Mutating a nanobody against a carrier domain-containing protein

The nanobody covered a mixed surface on its target, a carrier domain-containing protein: a hydrophobic helical face ending in a glutamate, a neighboring helix with accessible backbone groups, and a loop bearing an aspartate and a glutamine. All structures were predicted, and each effect described here comes from a computed assessment of the interface, not from measurement.

Target sequence: MSKETFLANFLSVTDFQNPVEVTMDTLLKDLPEWDSLAALGVIIMFDTEYGQTITGDDLSKAKSVGDLYQMLRH

Starting nanobody: EVQLVESGGGLVQAGGSLGLSCSASGLTVSKQNMGWYRQAPGKQREFVARIFRTGFIVYADTVKGRFTISRDNAKNTVYLQMNSLKPEDTAVYYCSSGSVAEGKYWGQGTLVTVSS

A model of the two together, with the target as the first chain:
């Protein structure tokens, strides 16, 4: 799985209105528009793009975008 | 170049219906997450509905059961059917694509006025 593709998918599904640069080191709590709708978008992304079901609890354990990337099954 | 062009806005009485369209060029609506936002005078732009490229749909709580988002891939167009309209639905409605680092693509907006 490409890190670049994951970052692009992440931005697309969180649907932030304002410009933001995101990297694997970016903390979720530092994203100004991170909210429950963005989190739902990420859960949908795992299911529909990567065929993987994750829960809100799984998501709450992640601190960074890179932590989300590491949740992908190989 | 990406362009999103909304149409179908207008004046409608409370309880009425109105259908909005968003014609896209420079992107393929079936391969993008597409959505509708709205902005009432003096308020922040708020989420209304989103259709994910896979077909999954999410609505804002304030519009569930009254609004329906859909798309026509052959026409490269996204729709928002608005039923049981209320004066608080008065806003400029914007079509949008999924976000990138530089922001998101937005249409020019179409004004919907719901009179009591």
């Amino acid at each position: 799985m490409s890190k670049e593709t994951f970052l692009a998918n992440f931005l697309s599904v969180t649907d932030f209105q304002n410009p933001v640069e995101v990297t694997m080191d970016t903390l979720l709590k530092d994203l100004p528009e991170w909210d429950s709708l963005a989190a739902l978008g990420v859960i949908i992304m795992f299911d529909t793009e990567y065929g993987q079901t994750i829960t809100g609890d799984d998501l709450s354990k992640a601190k960074s975008v890179g932590d989300l990337y590491q949740m992908l099954r190989h | 170049e990406v362009q999103l062009v909304e149409s179908g806005g207008g004046l409608v009485q409370a309880g009425g219906s109105l259908g909005l369209s968003c014609s896209a060029s420079g992107l393929t609506v079936s391969k993008q997450n597409m959505g509708w936002y709205r902005q009432a005078p003096g308020k922040q732009r708020e989420f209304v509905a989103r259709i994910f490229r896979t077909g999954f749909i999410v609505y804002a709580d304030t519009v569930k059961g009254r609004f329906t988002i859909s798309r026509d891939n052959a026409k490269n167009t996204v729709y928002l059917q608005m039923n049981s309209l209320k004066p608080e639905d008065t806003a400029v409605y914007y079509c949008s694509s999924g976000s990138v680092a530089e922001g998101k693509y937005w249409g020019q907006g179409t004004l919907v006025t719901v009179s009591s």

Residues are numbered sequentially along each chain, not by an antibody scheme, and all mutations are in the nanobody.

1. G103H replaced a CDR3 glycine that only grazed target P19. The variant underperformed the starting design in silico. It had no reliable binding pose, so the cause is uncertain, though the loop may have needed glycine's flexibility.

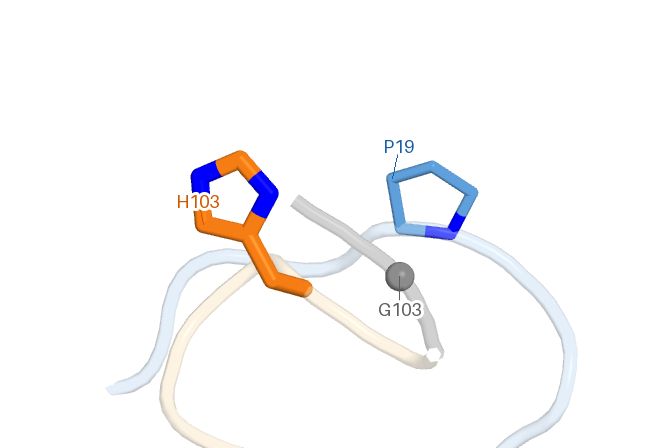
G103H overlaid on the earlier pose near target P19, with the old residue in gray, the new in orange and the target in blue. Dashes in these pictures mark polar contacts in a single prediction; only those that persist from model to model count as bonds in the text.

2. F52Y/F56Y/S99R altered two CDR2 rings and a CDR3 serine. F52 had rested against target V13, G41 and I44, and F56 against I44, while S99 touched target D15 and hydrogen-bonded to the F16 backbone. The calculation disfavored the combination. No dependable pose emerged, and the loss could not be assigned to any one mutation.

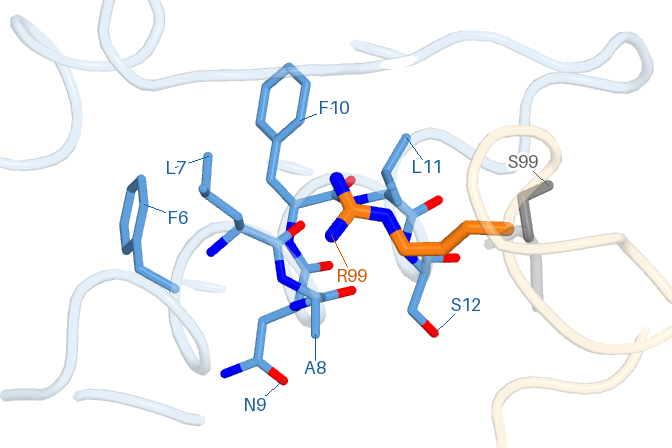
S99R overlaid on the earlier pose, with target residues F6 through S12.

3. R50K shortened a CDR2 side chain that formed a salt bridge with target D15 and a hydrogen bond to the V13 backbone. It was predicted to impair binding severely. The lysine's contacts were uncertain, but charge alone seemed insufficient: arginine's broad guanidinium group can engage two partners more readily than a single amine can.

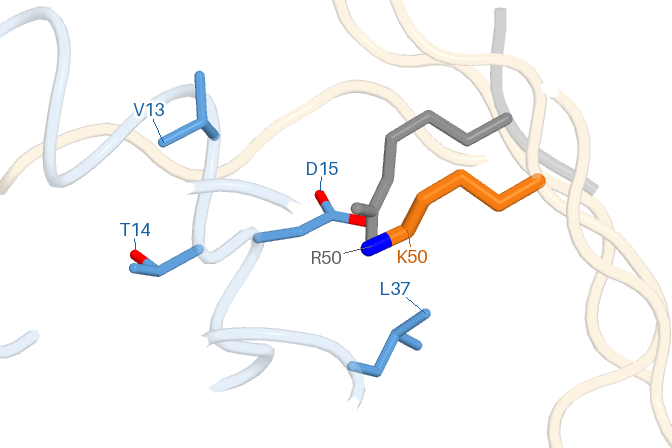
R50K with target V13, T14, D15 and L37.

4. R53S removed the CDR2 arginine that made a salt bridge with target E49. The predicted effect was strongly negative. The nanobody could not be placed with confidence, plausibly because a short, neutral serine cannot replace that charge pair.

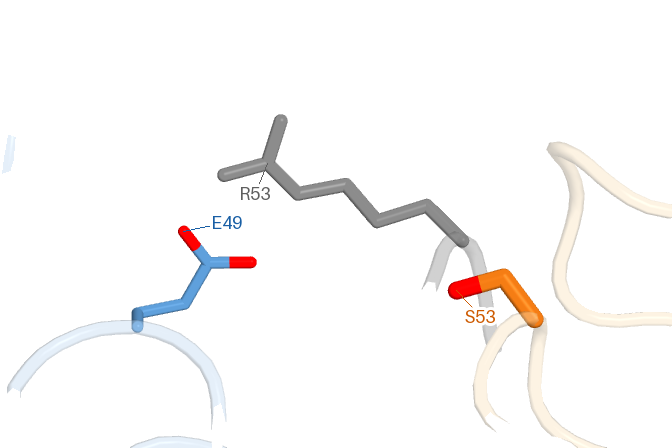
R53S with target E49.

5. A101V enlarged a CDR3 residue whose backbone hydrogen-bonded to the backbone of target V20. This variant underperformed by a wide margin in silico. No trustworthy pose showed why, though a branched side chain may have crowded or reshaped the loop.

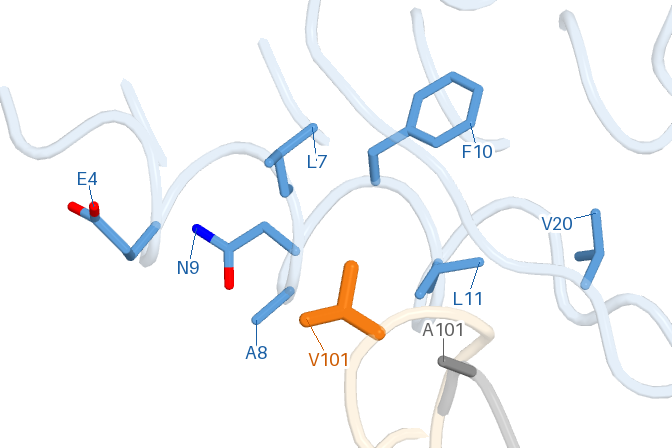
A101V overlaid on the earlier pose, with target residues including L7, A8, L11 and V20.

6. N33K exchanged the CDR1 asparagine that hydrogen-bonded to both the backbone and side chain of target S12. The mutation was predicted to impair binding. Its contacts remained unresolved; a long, charged lysine was probably a poor substitute for a compact amide.

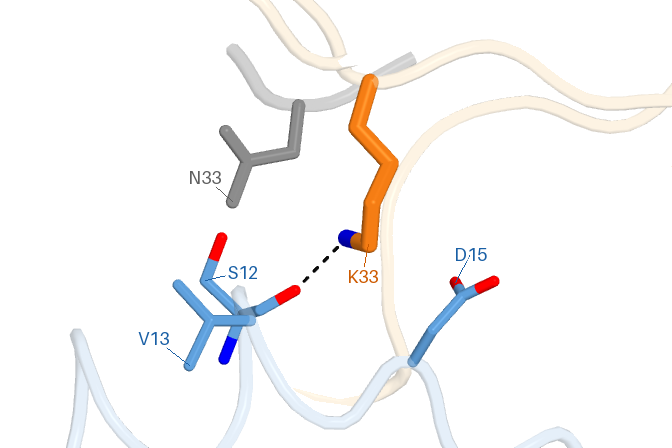
N33K with target S12, V13 and D15.

7. T54Q lengthened a CDR2 residue lying against target T48. The calculation disfavored it. The pose was unreliable, leaving limited room beside the target helix as a tentative explanation.

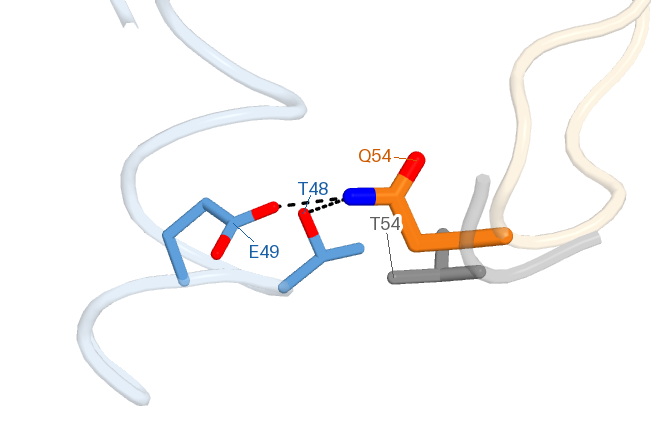
T54Q with target T48 and E49.

8. E102L put a hydrophobic side chain in place of a CDR3 glutamate that scarcely reached target P19. The predicted effect was large and negative, and the starting design remained the best so far. No convincing pose was found, and the glutamate's faint contact did not explain the loss.

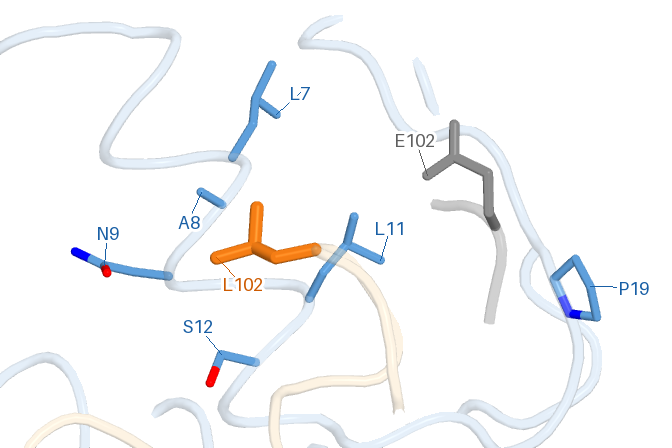
E102L overlaid on the earlier pose, with target residues including A8, L11, S12 and P19.

9. T54S/G98S/V100P trimmed the threonine against target T48 and changed two CDR3 residues: G98, which brushed target S12 and D15, and V100, which brushed L11. The variant was predicted to improve binding greatly and became the best design so far. S54 kept the T48 contact, S98 hydrogen-bonded to the target S12 backbone, and P100 settled against target A8, N9 and S12. Framework R45 gained packing and a hydrogen bond with target Q17, while nanobody S99 lost its D15 and F16 contacts and N33 its bond to the S12 side chain. A better fit of CDR3 against the helix may explain the gain, but no single mutation could be credited.

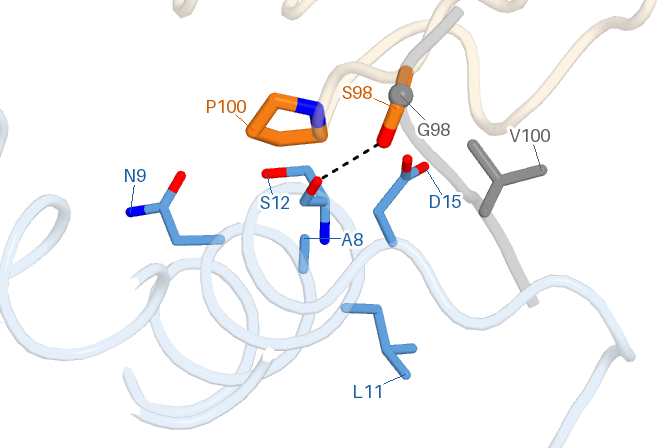
V100P and G98S with target A8, N9, L11, S12 and D15, the old nanobody overlaid on the new pose.

10. R53K substituted lysine for the arginine paired with target E49. Relative to the new best design, the predicted effect was neutral, and arginine stayed. Lysine preserved the salt bridge. Together with the serine result, this suggested that the position needed a positive charge with enough reach.

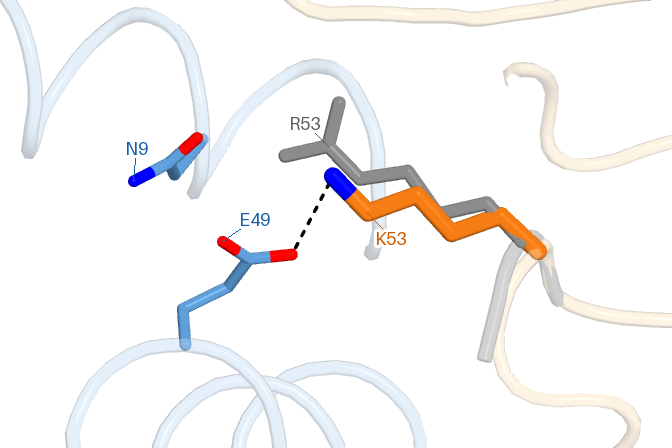
R53K with target N9 and E49.

11. S54E introduced an acid where serine touched target T48. The variant underperformed in silico. Glutamate still met T48 but lay close to target E49, so repulsion was a likely cost. As with glutamine earlier, length may also have counted against it.

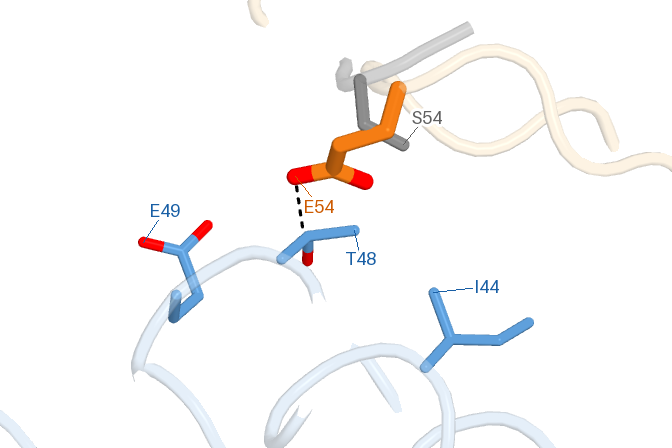
S54E with target I44, T48 and E49.

12. F52W/F56Y/P100I enlarged both CDR2 rings, which between them covered target V13, G41 and I44, and replaced the proline against target A8, N9 and S12. The calculation strongly disfavored this set. Crowding at the hydrophobic face was possible, but with simultaneous mutations and no credible pose, the cause stayed open.

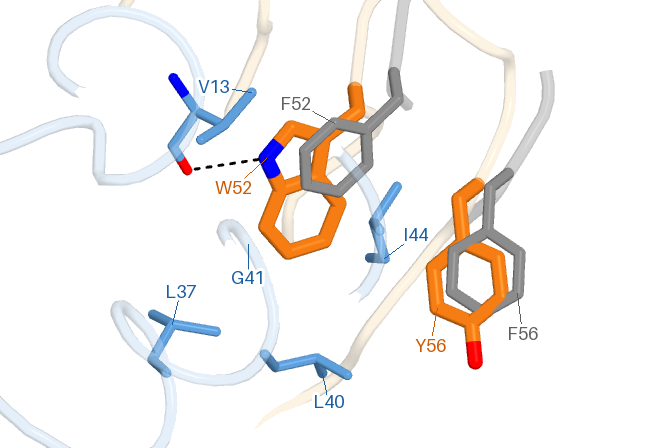
F52W and F56Y with target V13, L37, L40, G41 and I44.

13. F52Y, now on its own, added a hydroxyl to the ring contacting target V13, G41 and I44. It outperformed the best design so far in silico and was carried forward. Tyrosine gave up the G41 contact, stayed against V13 and I44, and hydrogen-bonded to the V13 backbone, the likely source of the gain. Its presence in variant 2 shows that a disfavored combination can contain a mutation that helps in another setting.

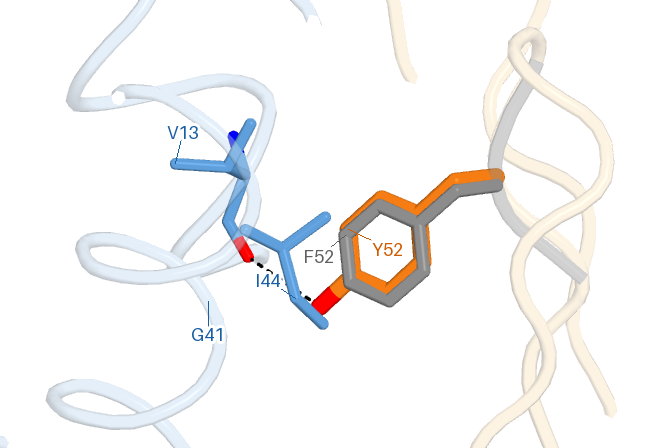
F52Y with target V13, G41 and I44.

14. F56I swapped the ring resting on target I44 for a branched aliphatic side chain. The calculation favored the mutation, and it was kept. Isoleucine touched the same residue, so the contacts alone did not explain the gain; its more compact shape may have suited the helix better.

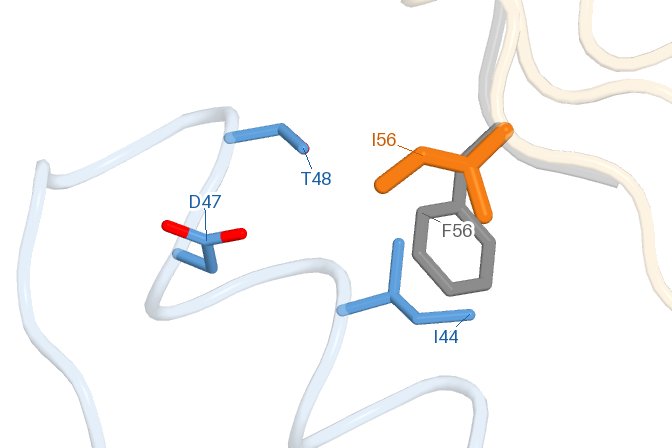
F56I with target I44, D47 and T48.

15. P100T replaced the CDR3 proline lying against target A8, N9 and S12. Predicted binding was essentially unchanged, and proline was retained. Threonine only skimmed target L11, and nanobody S98 traded its hydrogen bond for packing against S12. Meanwhile I56 reached target T48, and the S99 backbone bonded to target D15. These gains may have offset the losses, suggesting that proline's packing was dispensable.

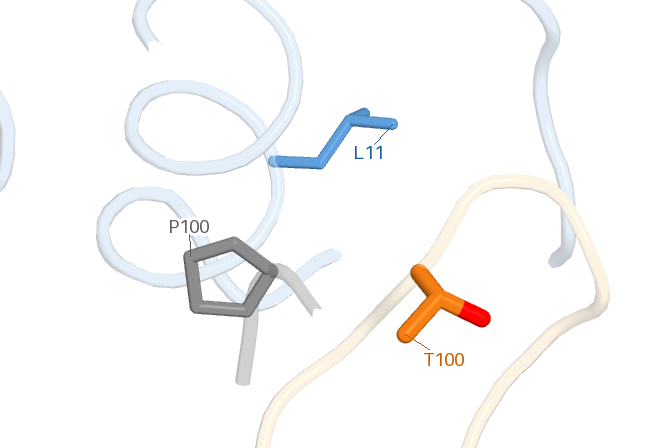
P100T with target L11, the old nanobody overlaid on the new pose.

16. N33Y placed a ring at the asparagine that, in the best design so far, again bonded to both the backbone and side chain of target S12. It was predicted to impair binding sharply. Tyrosine lay against target S12 and V13 and hydrogen-bonded to E49, but the S12 bonds vanished. Nanobody Y52 also lost its packing and bond with V13 while gaining contact with G41. The added bulk apparently disrupted more than it contributed.

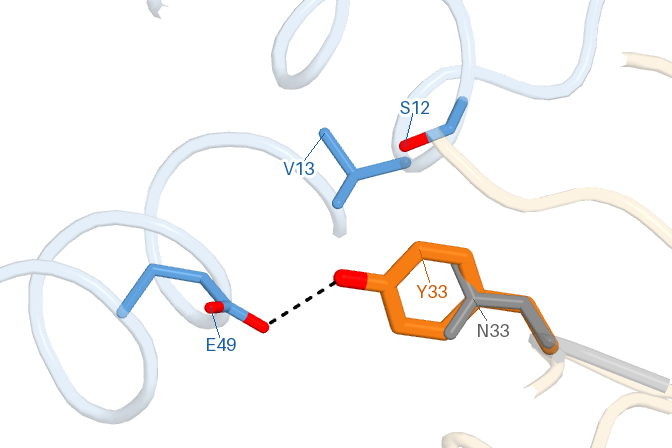
N33Y with target S12, V13 and E49.

17. S96T added a methyl group to a CDR3 serine in marginal contact with target D15. The calculation showed no real preference, and the mutation was not adopted. Threonine remained just as peripheral, which probably explained the indifference.

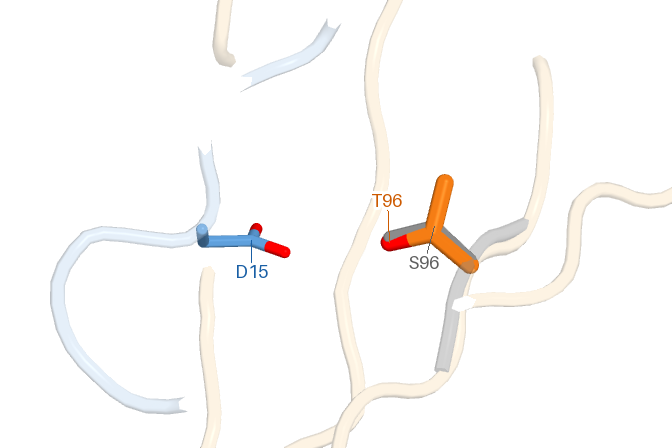
S96T with target D15.

18. S54G/I56A/S98A pared back the residues that touched target T48, touched I44 and bonded to the S12 backbone, respectively. The predicted effect was negative. G54 hardly reached T48, A56 still met I44, and A98 lay against S12 without the hydrogen bond, while Y52 gained contact with target G41. Reduced packing, the missing bond or both could have been responsible.

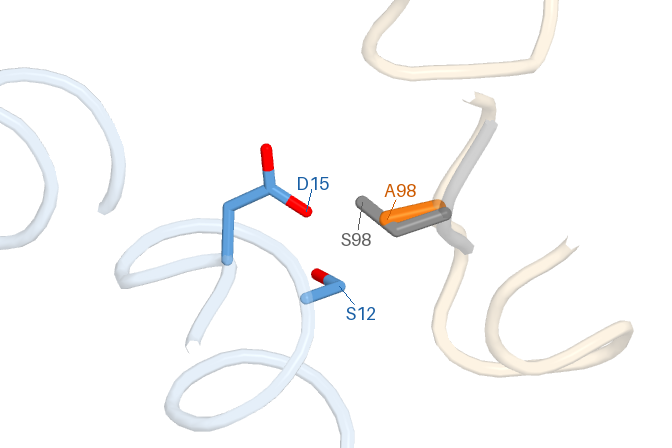
S98A with target S12 and D15.

The best design overall was variant 14, carrying F52Y/T54S/F56I/G98S/V100P. It far outperformed the starting nanobody in silico, and its interface was predicted with confidence.

Final nanobody: EVQLVESGGGLVQAGGSLGLSCSASGLTVSKQNMGWYRQAPGKQREFVARIYRSGIIVYADTVKGRFTISRDNAKNTVYLQMNSLKPEDTAVYYCSSSSPAEGKYWGQGTLVTVSS

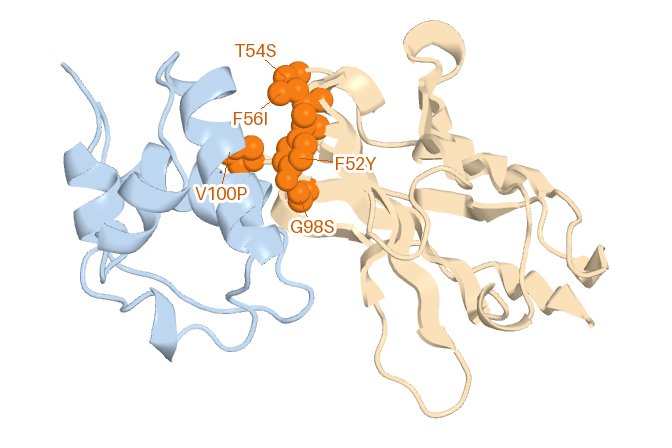
The final complex, with the target in pale blue, the nanobody in pale orange and the mutated side chains as orange spheres.

For this target, the predictions favored positive charges facing both D15 and E49. Target D15 paired with nanobody R50 and K104, and lysine was no substitute at position 50, whereas target E49 accepted either arginine or lysine at 53. They also favored hydrogen bonds to the target backbone, from compact N33 and S98 to S12 and from Y52 to V13, although the gain from S98 was never isolated.

Along the hydrophobic helix, the preferred design placed tyrosine at 52 and isoleucine at 56 against target I44, with a small serine at 54 beside T48. Nanobody F47 and V58 covered target L37 and L40, and framework Y37, R45 and W106 surrounded target Q17, though none of these was varied. Position 100 accepted proline or threonine, and 96 serine or threonine.

The predictions argued against large side chains at 33, long or acidic ones at 54, and loss of the charge at 53. They also advised caution at CDR3 positions 101 to 103, where each substitution tried in the starting design was disfavored despite sparse contact with the target.